Designing a nanobody against a DUF2624 domain-containing protein

The site on this DUF2624 domain-containing protein from Eubacterium poses a problem of mixed chemistry. Its helices display greasy side chains alongside acidic and basic ones, and a binder has to cover the former without stranding the latter away from water or a partner.

The target sequence is: MENNIDDILKDKAFDCMDDKNKQELKELCIKMQGKSVEEALPFLMSYSGRLKNSKCTKSEKQAIIKILLSQLNDNERKQIMKFLKIMGM

The starting nanobody (VHH) is: EVQLVESGGGLVQPGGSLRLSCAASGYSLSKFVMGWYRQAPGKGREFVAAISSRGITDYADSVKGRFTISRDNSKNTVYLQMNSLRAEDTAVYYCAAVDPRNVPNLYWGQGTQVTVSS

Backbone model:
């Protein structure tokens, strides 16, 4: 899991992120593992604010969001994706 | 439709404190994820704090250690305790409610003004 996250963040989709931002995403992924949507929403709301102001493109932001949602133990990814878009991601 | 009403805003000196409240009537917030956002003049709305129905919290970096979000489900109310206030905290503060089972449905209050000025 730890090594899997590091390998994922090497993908070109995450090149818009510096090393600090990649470390923050890695820590957030660990924090979200196995959580329900209800438990993860506070972290997603907080992170969406930081990501909204980033230099990442819309498609890069969507790739980042998909990584975060893959950590969840929940079937409602589609609705969470819509929420995050409303919040500016 | 859920209606949220914020209160507790006002004028305060730097270093001071305020406690904001957000309540709903006719609808239980106990299963909602609740949050606070703020909007300063000429800026976009920014995240301040959030709390899950089970008490999991997170905060914007700019308010960590100074602001505390809490909830009291028996009063159907969410609070934001704001300590060590700074001029940059001046904004309209909005309460937000998200149903985690129907996430595109986001409800906003009308806002309460907080002004930090000497």
């Amino acid at each position: 899991m730890e090594n899997n996250i590091d390998d994922i963040l090497k993908d070109k989709a995450f090149d818009c992120m510096d090393d600090k931002n990649k470390q923050e995403l890695k820590e957030l992924c660990i924090k979200m593992q196995g959580k329900s949507v209800e438990e993860a929403l506070p972290f997603l709301m907080s992170y969406s604010g930081r990501l909204k102001n980033s230099k990442c493109t819309k498609s890069e932001k969507q790739a980042i969001i998909k990584i975060l949602l893959s950590q969840l133990n929940d079937n409602e990814r589609k609705q969470i994706m819509k929420f995050l878009k409303i919040m500016g991601m | 439709e859920v209606q949220l009403v914020e209160s507790g805003g006002g004028l305060v000196q730097p270093g001071g404190s305020l406690r904001l409240s957000c309540a709903a009537s006719g609808y239980s917030l106990s299963k909602f994820v609740m949050g606070w956002y703020r909007q300063a003049p000429g800026k976009g709305r920014e995240f301040v704090a959030a709390i899950s129905s089970r008490g999991i919290t997170d905060y914007a970096d700019s308010v960590k250690g100074r602001f505390t979000i809490s909830r009291d489900n028996s009063k159907n109310t969410v609070y934001l305790q704001m300590n060590s206030l700074r001029a940059e905290d001046t904004a309209v503060y909005y309460c937000a409610a998200v149903d985690p089972r129907n996430v595109p449905n986001l409800y906003w209050g009308q806002g309460t003004q907080v002004t930090v000025s000497s």

Residues are numbered sequentially along each chain, and all mutations are in the binder. Every structure and outcome here is computed, and none has been checked by experiment. Each variant is built on the best design so far and compared with it.

1. What happens when D58F, R101H and L106F are made together? The variant is predicted to bind much more weakly. D58 in CDR2 originally lies against target P42 and F43 and hydrogen-bonds to S46. In CDR3, R101 skims the target and L106 rests on target F83. The variant cannot be placed reliably, so its contacts cannot single out a cause.

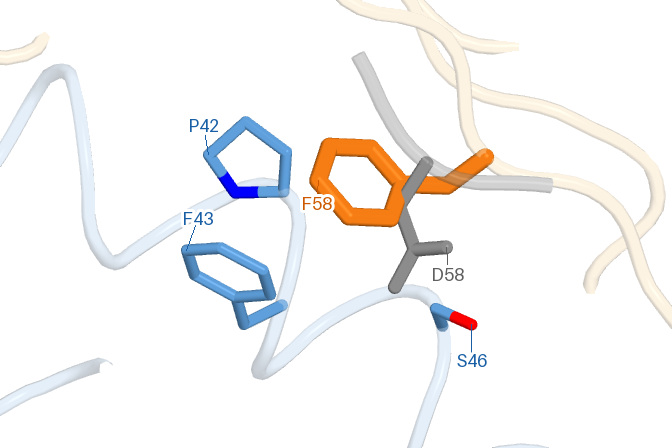
Binder mutation D58F near target P42, F43 and S46, with the old side chain gray, the new one orange and target residues blue. Here and below, any dashes link polar atoms that lie close in one sampled model; the description keeps to bonds found in a majority of the models.

2. How does D58Y fare alone? It is predicted to be severely damaging. Again no dependable complex emerges. Tyrosine keeps a hydrogen-bonding group but is far larger than aspartate, which suggests that a ring does not fit beside target P42, F43 and S46.

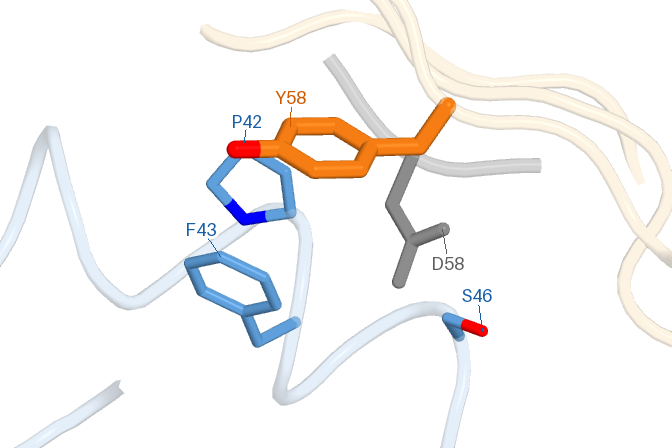
D58Y beside target P42, F43 and S46.

3. What does S53F do in CDR2? Predicted binding is essentially unchanged, and the mutation is not kept. Serine hydrogen-bonds to target E38. Phenylalanine has no hydroxyl, but still touches E38 and bonds to it through the backbone, which may explain the tolerance.

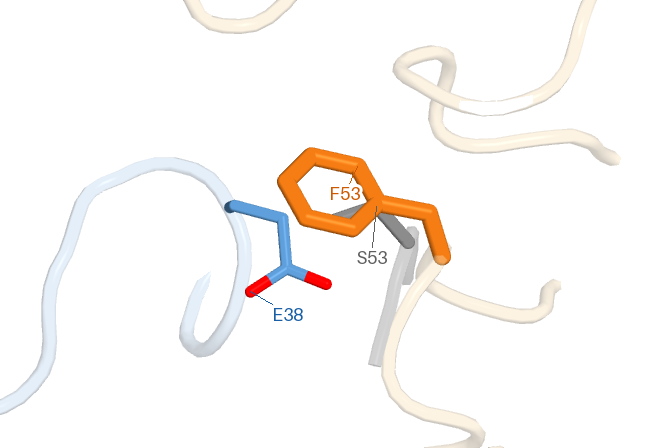
S53F beside target E38.

4. What follows from Y59G, N102G and P104A? The set is predicted to be tolerated, without gain, and is set aside. Position 59 in CDR2 bonds to target S46 through its backbone, as glycine still can. In CDR3, position 102 only brushes target Q79 either way, while A104 gives up proline's contacts with Q79 and K82 at no evident net cost.

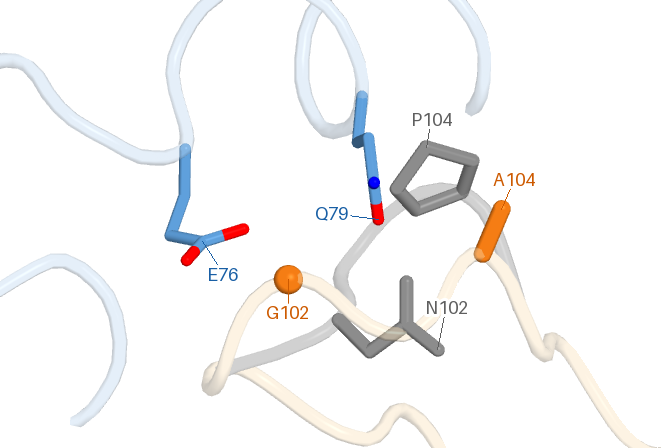
P104A and N102G near target E76 and Q79, with the old binder overlaid on the new pose.

5. What is the effect of D58G? It is predicted to improve binding, and this becomes the best design so far. Glycine loses the side-chain hydrogen bond to target S46 and hardly reaches P42. Elsewhere, framework D61 gains a salt bridge to target R50 and P104 meets target F83, although binder K64 also nears the like-charged R50. Removing the aspartate plausibly lets the surfaces settle together and spares a charge from partial burial.

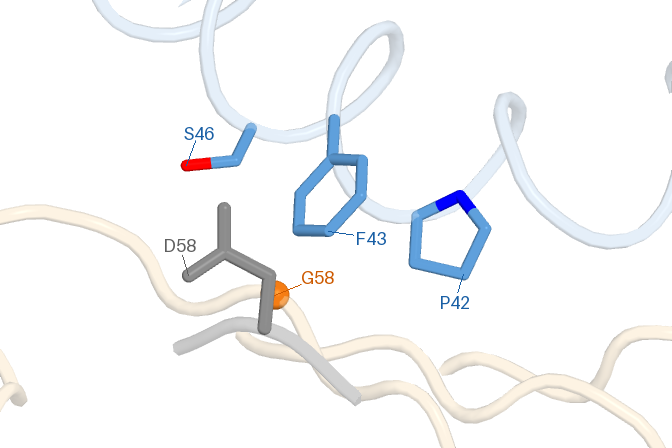
D58G beside target P42, F43 and S46.

6. How does CDR3 respond to V98I, P100Y and V103Y? The variant comes out behind in the prediction. I98 adds target M45 to its F83 contact, and Y100 spreads from target E38 onto V37, L41, I80 and F83. However, Y103 loses valine's hold on target Q79 and F83, framework W108 leaves target M87, and binder R45 loses a backbone hydrogen bond to target K52. Added bulk in one place may displace contacts in another.

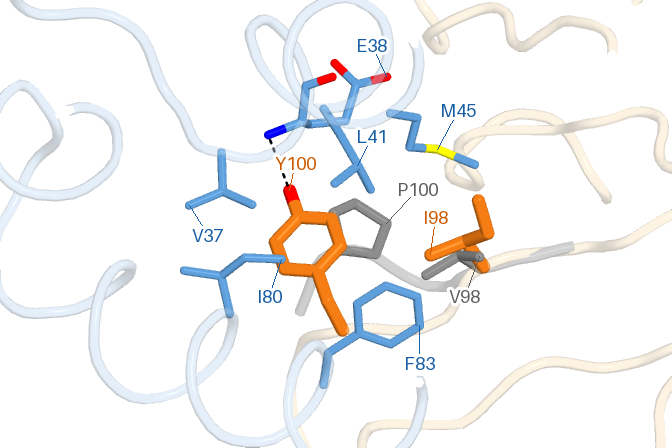
P100Y and V98I among target V37, E38, L41, M45, I80 and F83, with the old binder overlaid on the new pose.

7. What comes of R54L, G58A and P104A? The variant is predicted to bind more tightly, and all three mutations are carried forward. In CDR2, L54 trades arginine's salt bridge to target E39 for close contact with E38, keeping the backbone hydrogen bond. The methyl of A58 nestles against target P42 and F43, apparently filling a small space. A104 largely withdraws from target K82, F83 and I86, while V103 gains contact with K82 and a backbone bond to Q79. No single mutation can be given the credit.

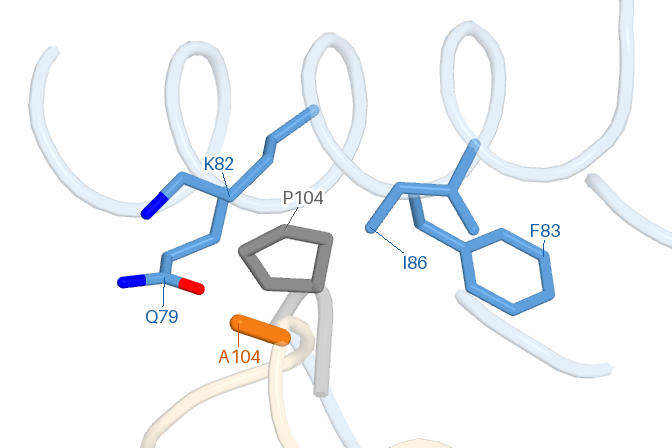
P104A near target Q79, K82, F83 and I86.

8. What do S52D, S53D and L106W do together? The predicted effect is strongly negative. Both CDR2 serines sit against target E38, with S53 hydrogen-bonding to it, while L106 grazes target F83, I86 and M87. The variant has no trustworthy binding position. Repulsion between the new aspartates and E38 is a likely contributor, though the large tryptophan may also matter.

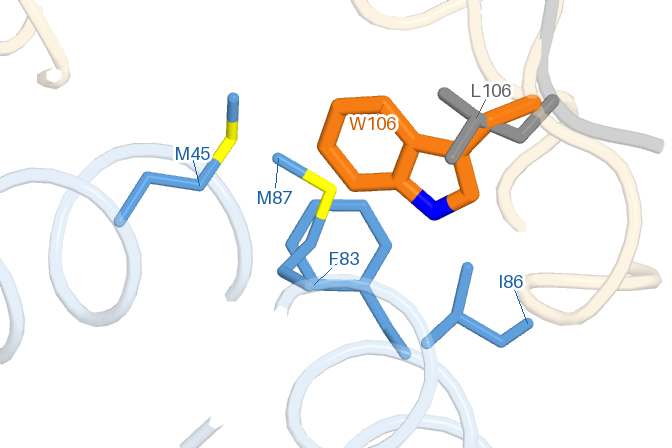
L106W near target M45, F83, I86 and M87, with the variant overlaid on the earlier design's pose.

9. Where do V33D, I56N and V103Y lead? They are predicted to impair binding severely. V33 in CDR1 covers target E38, L41 and P42, I56 in CDR2 covers E39, P42 and F43, and V103 lies on Q79, K82 and F83. No reliable complex is modelled afterwards. Two greasy contacts turn polar, one of them acidic beside E38, and a third gains a ring, so any could be responsible.

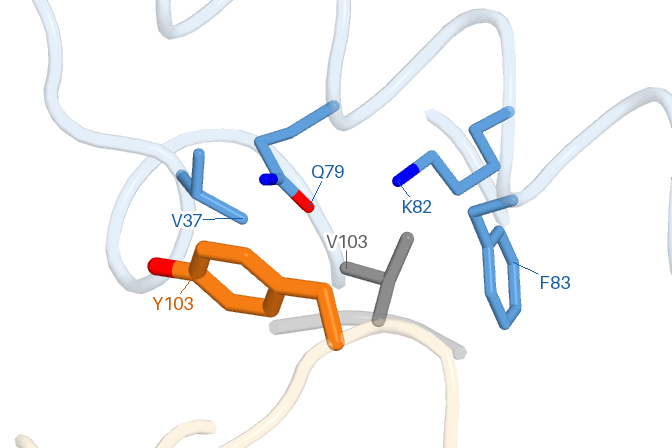
V103Y near target V37, Q79, K82 and F83, with the variant overlaid on the earlier design's pose.

10. How do L54Y, Y59S and V98F compare? This variant falls far behind in the prediction. Y54 touches target E38 and E39 but lacks the backbone bond to E38, while S59 keeps its bond to target S46. F98 reaches beyond target F83 to L41 and I80. Binder V33 and S52 both lose target E38, hinting that the rings shift the binder off this residue.

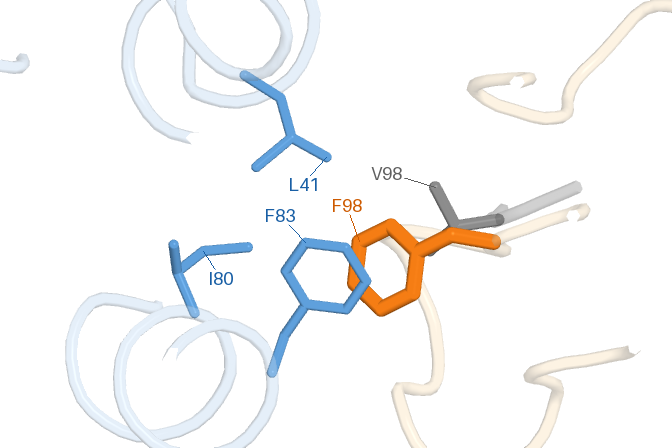
V98F beside target L41, I80 and F83.

11. What results from S53D, I56M and Y59G? Much weaker binding is predicted. The nanobody docks differently: D53 loses serine's bonds to target E38, M56 moves from target E39, P42 and F43 to I86, and G59 no longer bonds to S46. Since Y59G appears in a tolerated set earlier, suspicion falls on the other two, particularly the acid introduced next to E38.

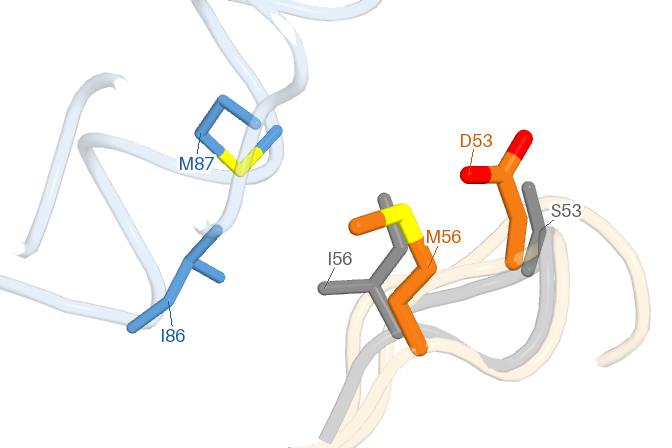
I56M and S53D with target I86 and M87, the old binder overlaid on the new pose.

12. What does V98I do by itself? The prediction stays about level, so valine remains. Isoleucine keeps the contact with target F83 and adds L41. There seems to be room for one more carbon, but no reward for it. This also makes V98I a less likely cause of the loss in variant 6.

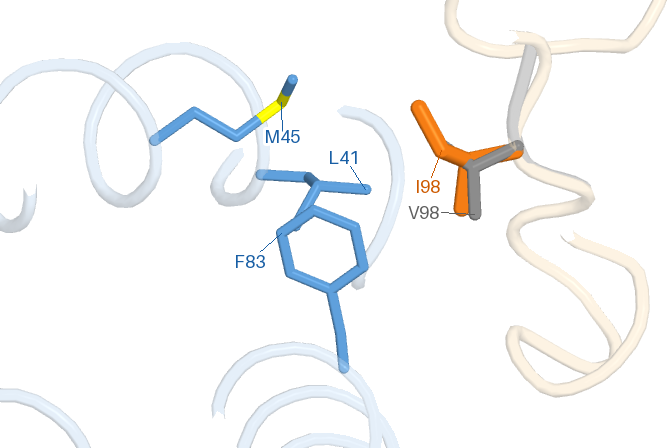
V98I beside target L41, M45 and F83.

13. What is the outcome of L54R, N102Q and L106F? The combination is predicted to impair binding. R54 forms salt bridges with target E38 and E39, Q102 stays at the fringe of target Q79 and K82, and F106 sits more fully on F83, I86 and M87. Meanwhile, binder I56 loses target P42 and V98 loses F83. These central contacts may matter more than the salt bridges, whose formation costs both partners some hydration.

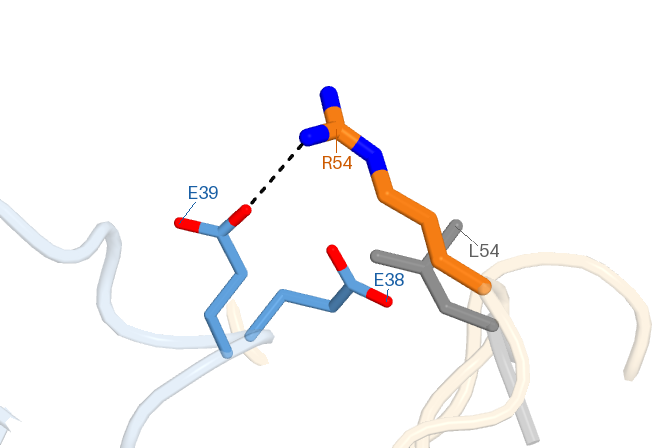
L54R beside target E38 and E39.

14. How does S52N fare? It is predicted to be tolerated but brings no advantage, and serine stays. Asparagine keeps the contact with target E38, bonds to its backbone and reaches P42. In exchange, binder L54 lets go of E38 and I56 of E39, so gains and losses appear to cancel.

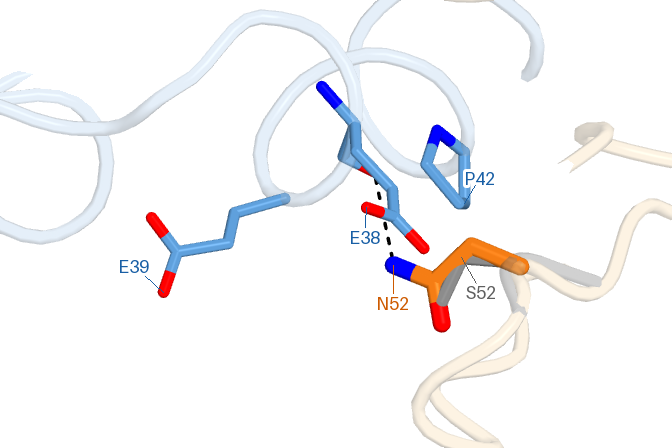
S52N beside target E38, E39 and P42.

15. What happens with V98T, V103W and L106V in CDR3? The variant is predicted to bind far more weakly. T98 still meets target F83, and V106 settles onto F83, I86 and M87. W103 extends to target V37 and L41 but loses K82 and the backbone bond to Q79. Binder V33 also parts from target E38 and P42, so the large ring may be prying the surfaces apart.

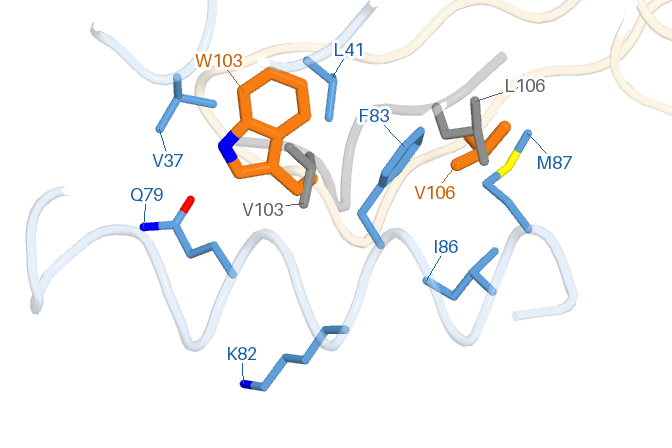
V103W and L106V among target V37, L41, Q79, K82, F83, I86 and M87.

16. What do V98A, R101N and A104P bring? The predicted effect is heavily negative. A98 loses target F83 and only grazes L41, N101 drops a faint contact with Q79, and P104 rests against K82. Binder V33 and I56 also lose target E38 and P42, respectively. Proline at 104 serves in earlier designs, so uncovering F83 is a plausible cause, though it is not tested alone.

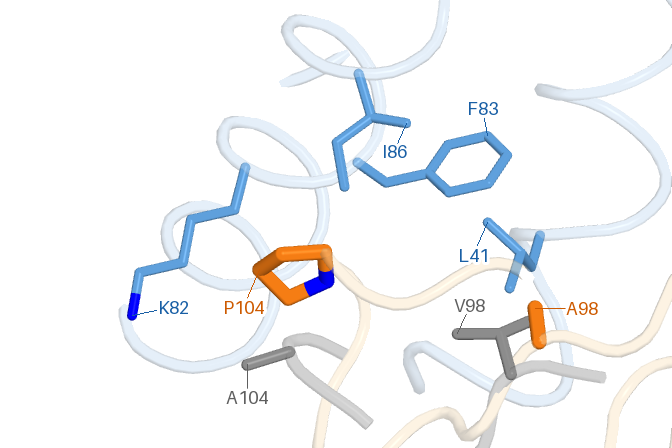
A104P and V98A near target L41, K82, F83 and I86.

The best design overall is variant 7, which carries R54L, D58A and P104A relative to the start. It is predicted to bind more tightly than the starting nanobody, with a confidently modelled interface.

Its sequence is: EVQLVESGGGLVQPGGSLRLSCAASGYSLSKFVMGWYRQAPGKGREFVAAISSLGITAYADSVKGRFTISRDNSKNTVYLQMNSLRAEDTAVYYCAAVDPRNVANLYWGQGTQVTVSS

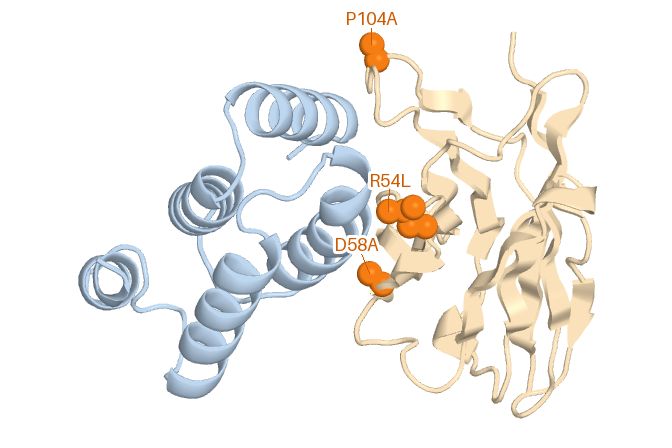
The final complex, with the target pale blue, the binder pale orange and side chains that differ from the start as orange spheres.

The predictions favor compact, greasy side chains over the target's hydrophobic patches. Binder V33, A50 and I56 surround target P42, while V98 and V103 cover F83, with isoleucine also acceptable at 98. Framework Y37, F47 and W108 cover target M45 and M87. The clearest preference is at binder position 58, where glycine is advantageous alone, alanine features in the best design and aromatic rings fare very poorly.

Around target E38, the predictions favor uncharged residues at binder positions 52 to 54, with hydrogen bonds from S53 and the loop's backbone. Backbone bonds from binder Y59 to target S46 and from V103 to Q79, plus the salt bridge from D61 to R50, complete the interface. On the evidence of combined mutations, it is best to avoid acids facing E38, polar replacements at 33 and 56, large rings at 103, and a ring or alanine at 98. Extra contacts bring no predicted gain in these variants when they displace those on target E38, P42 or F83.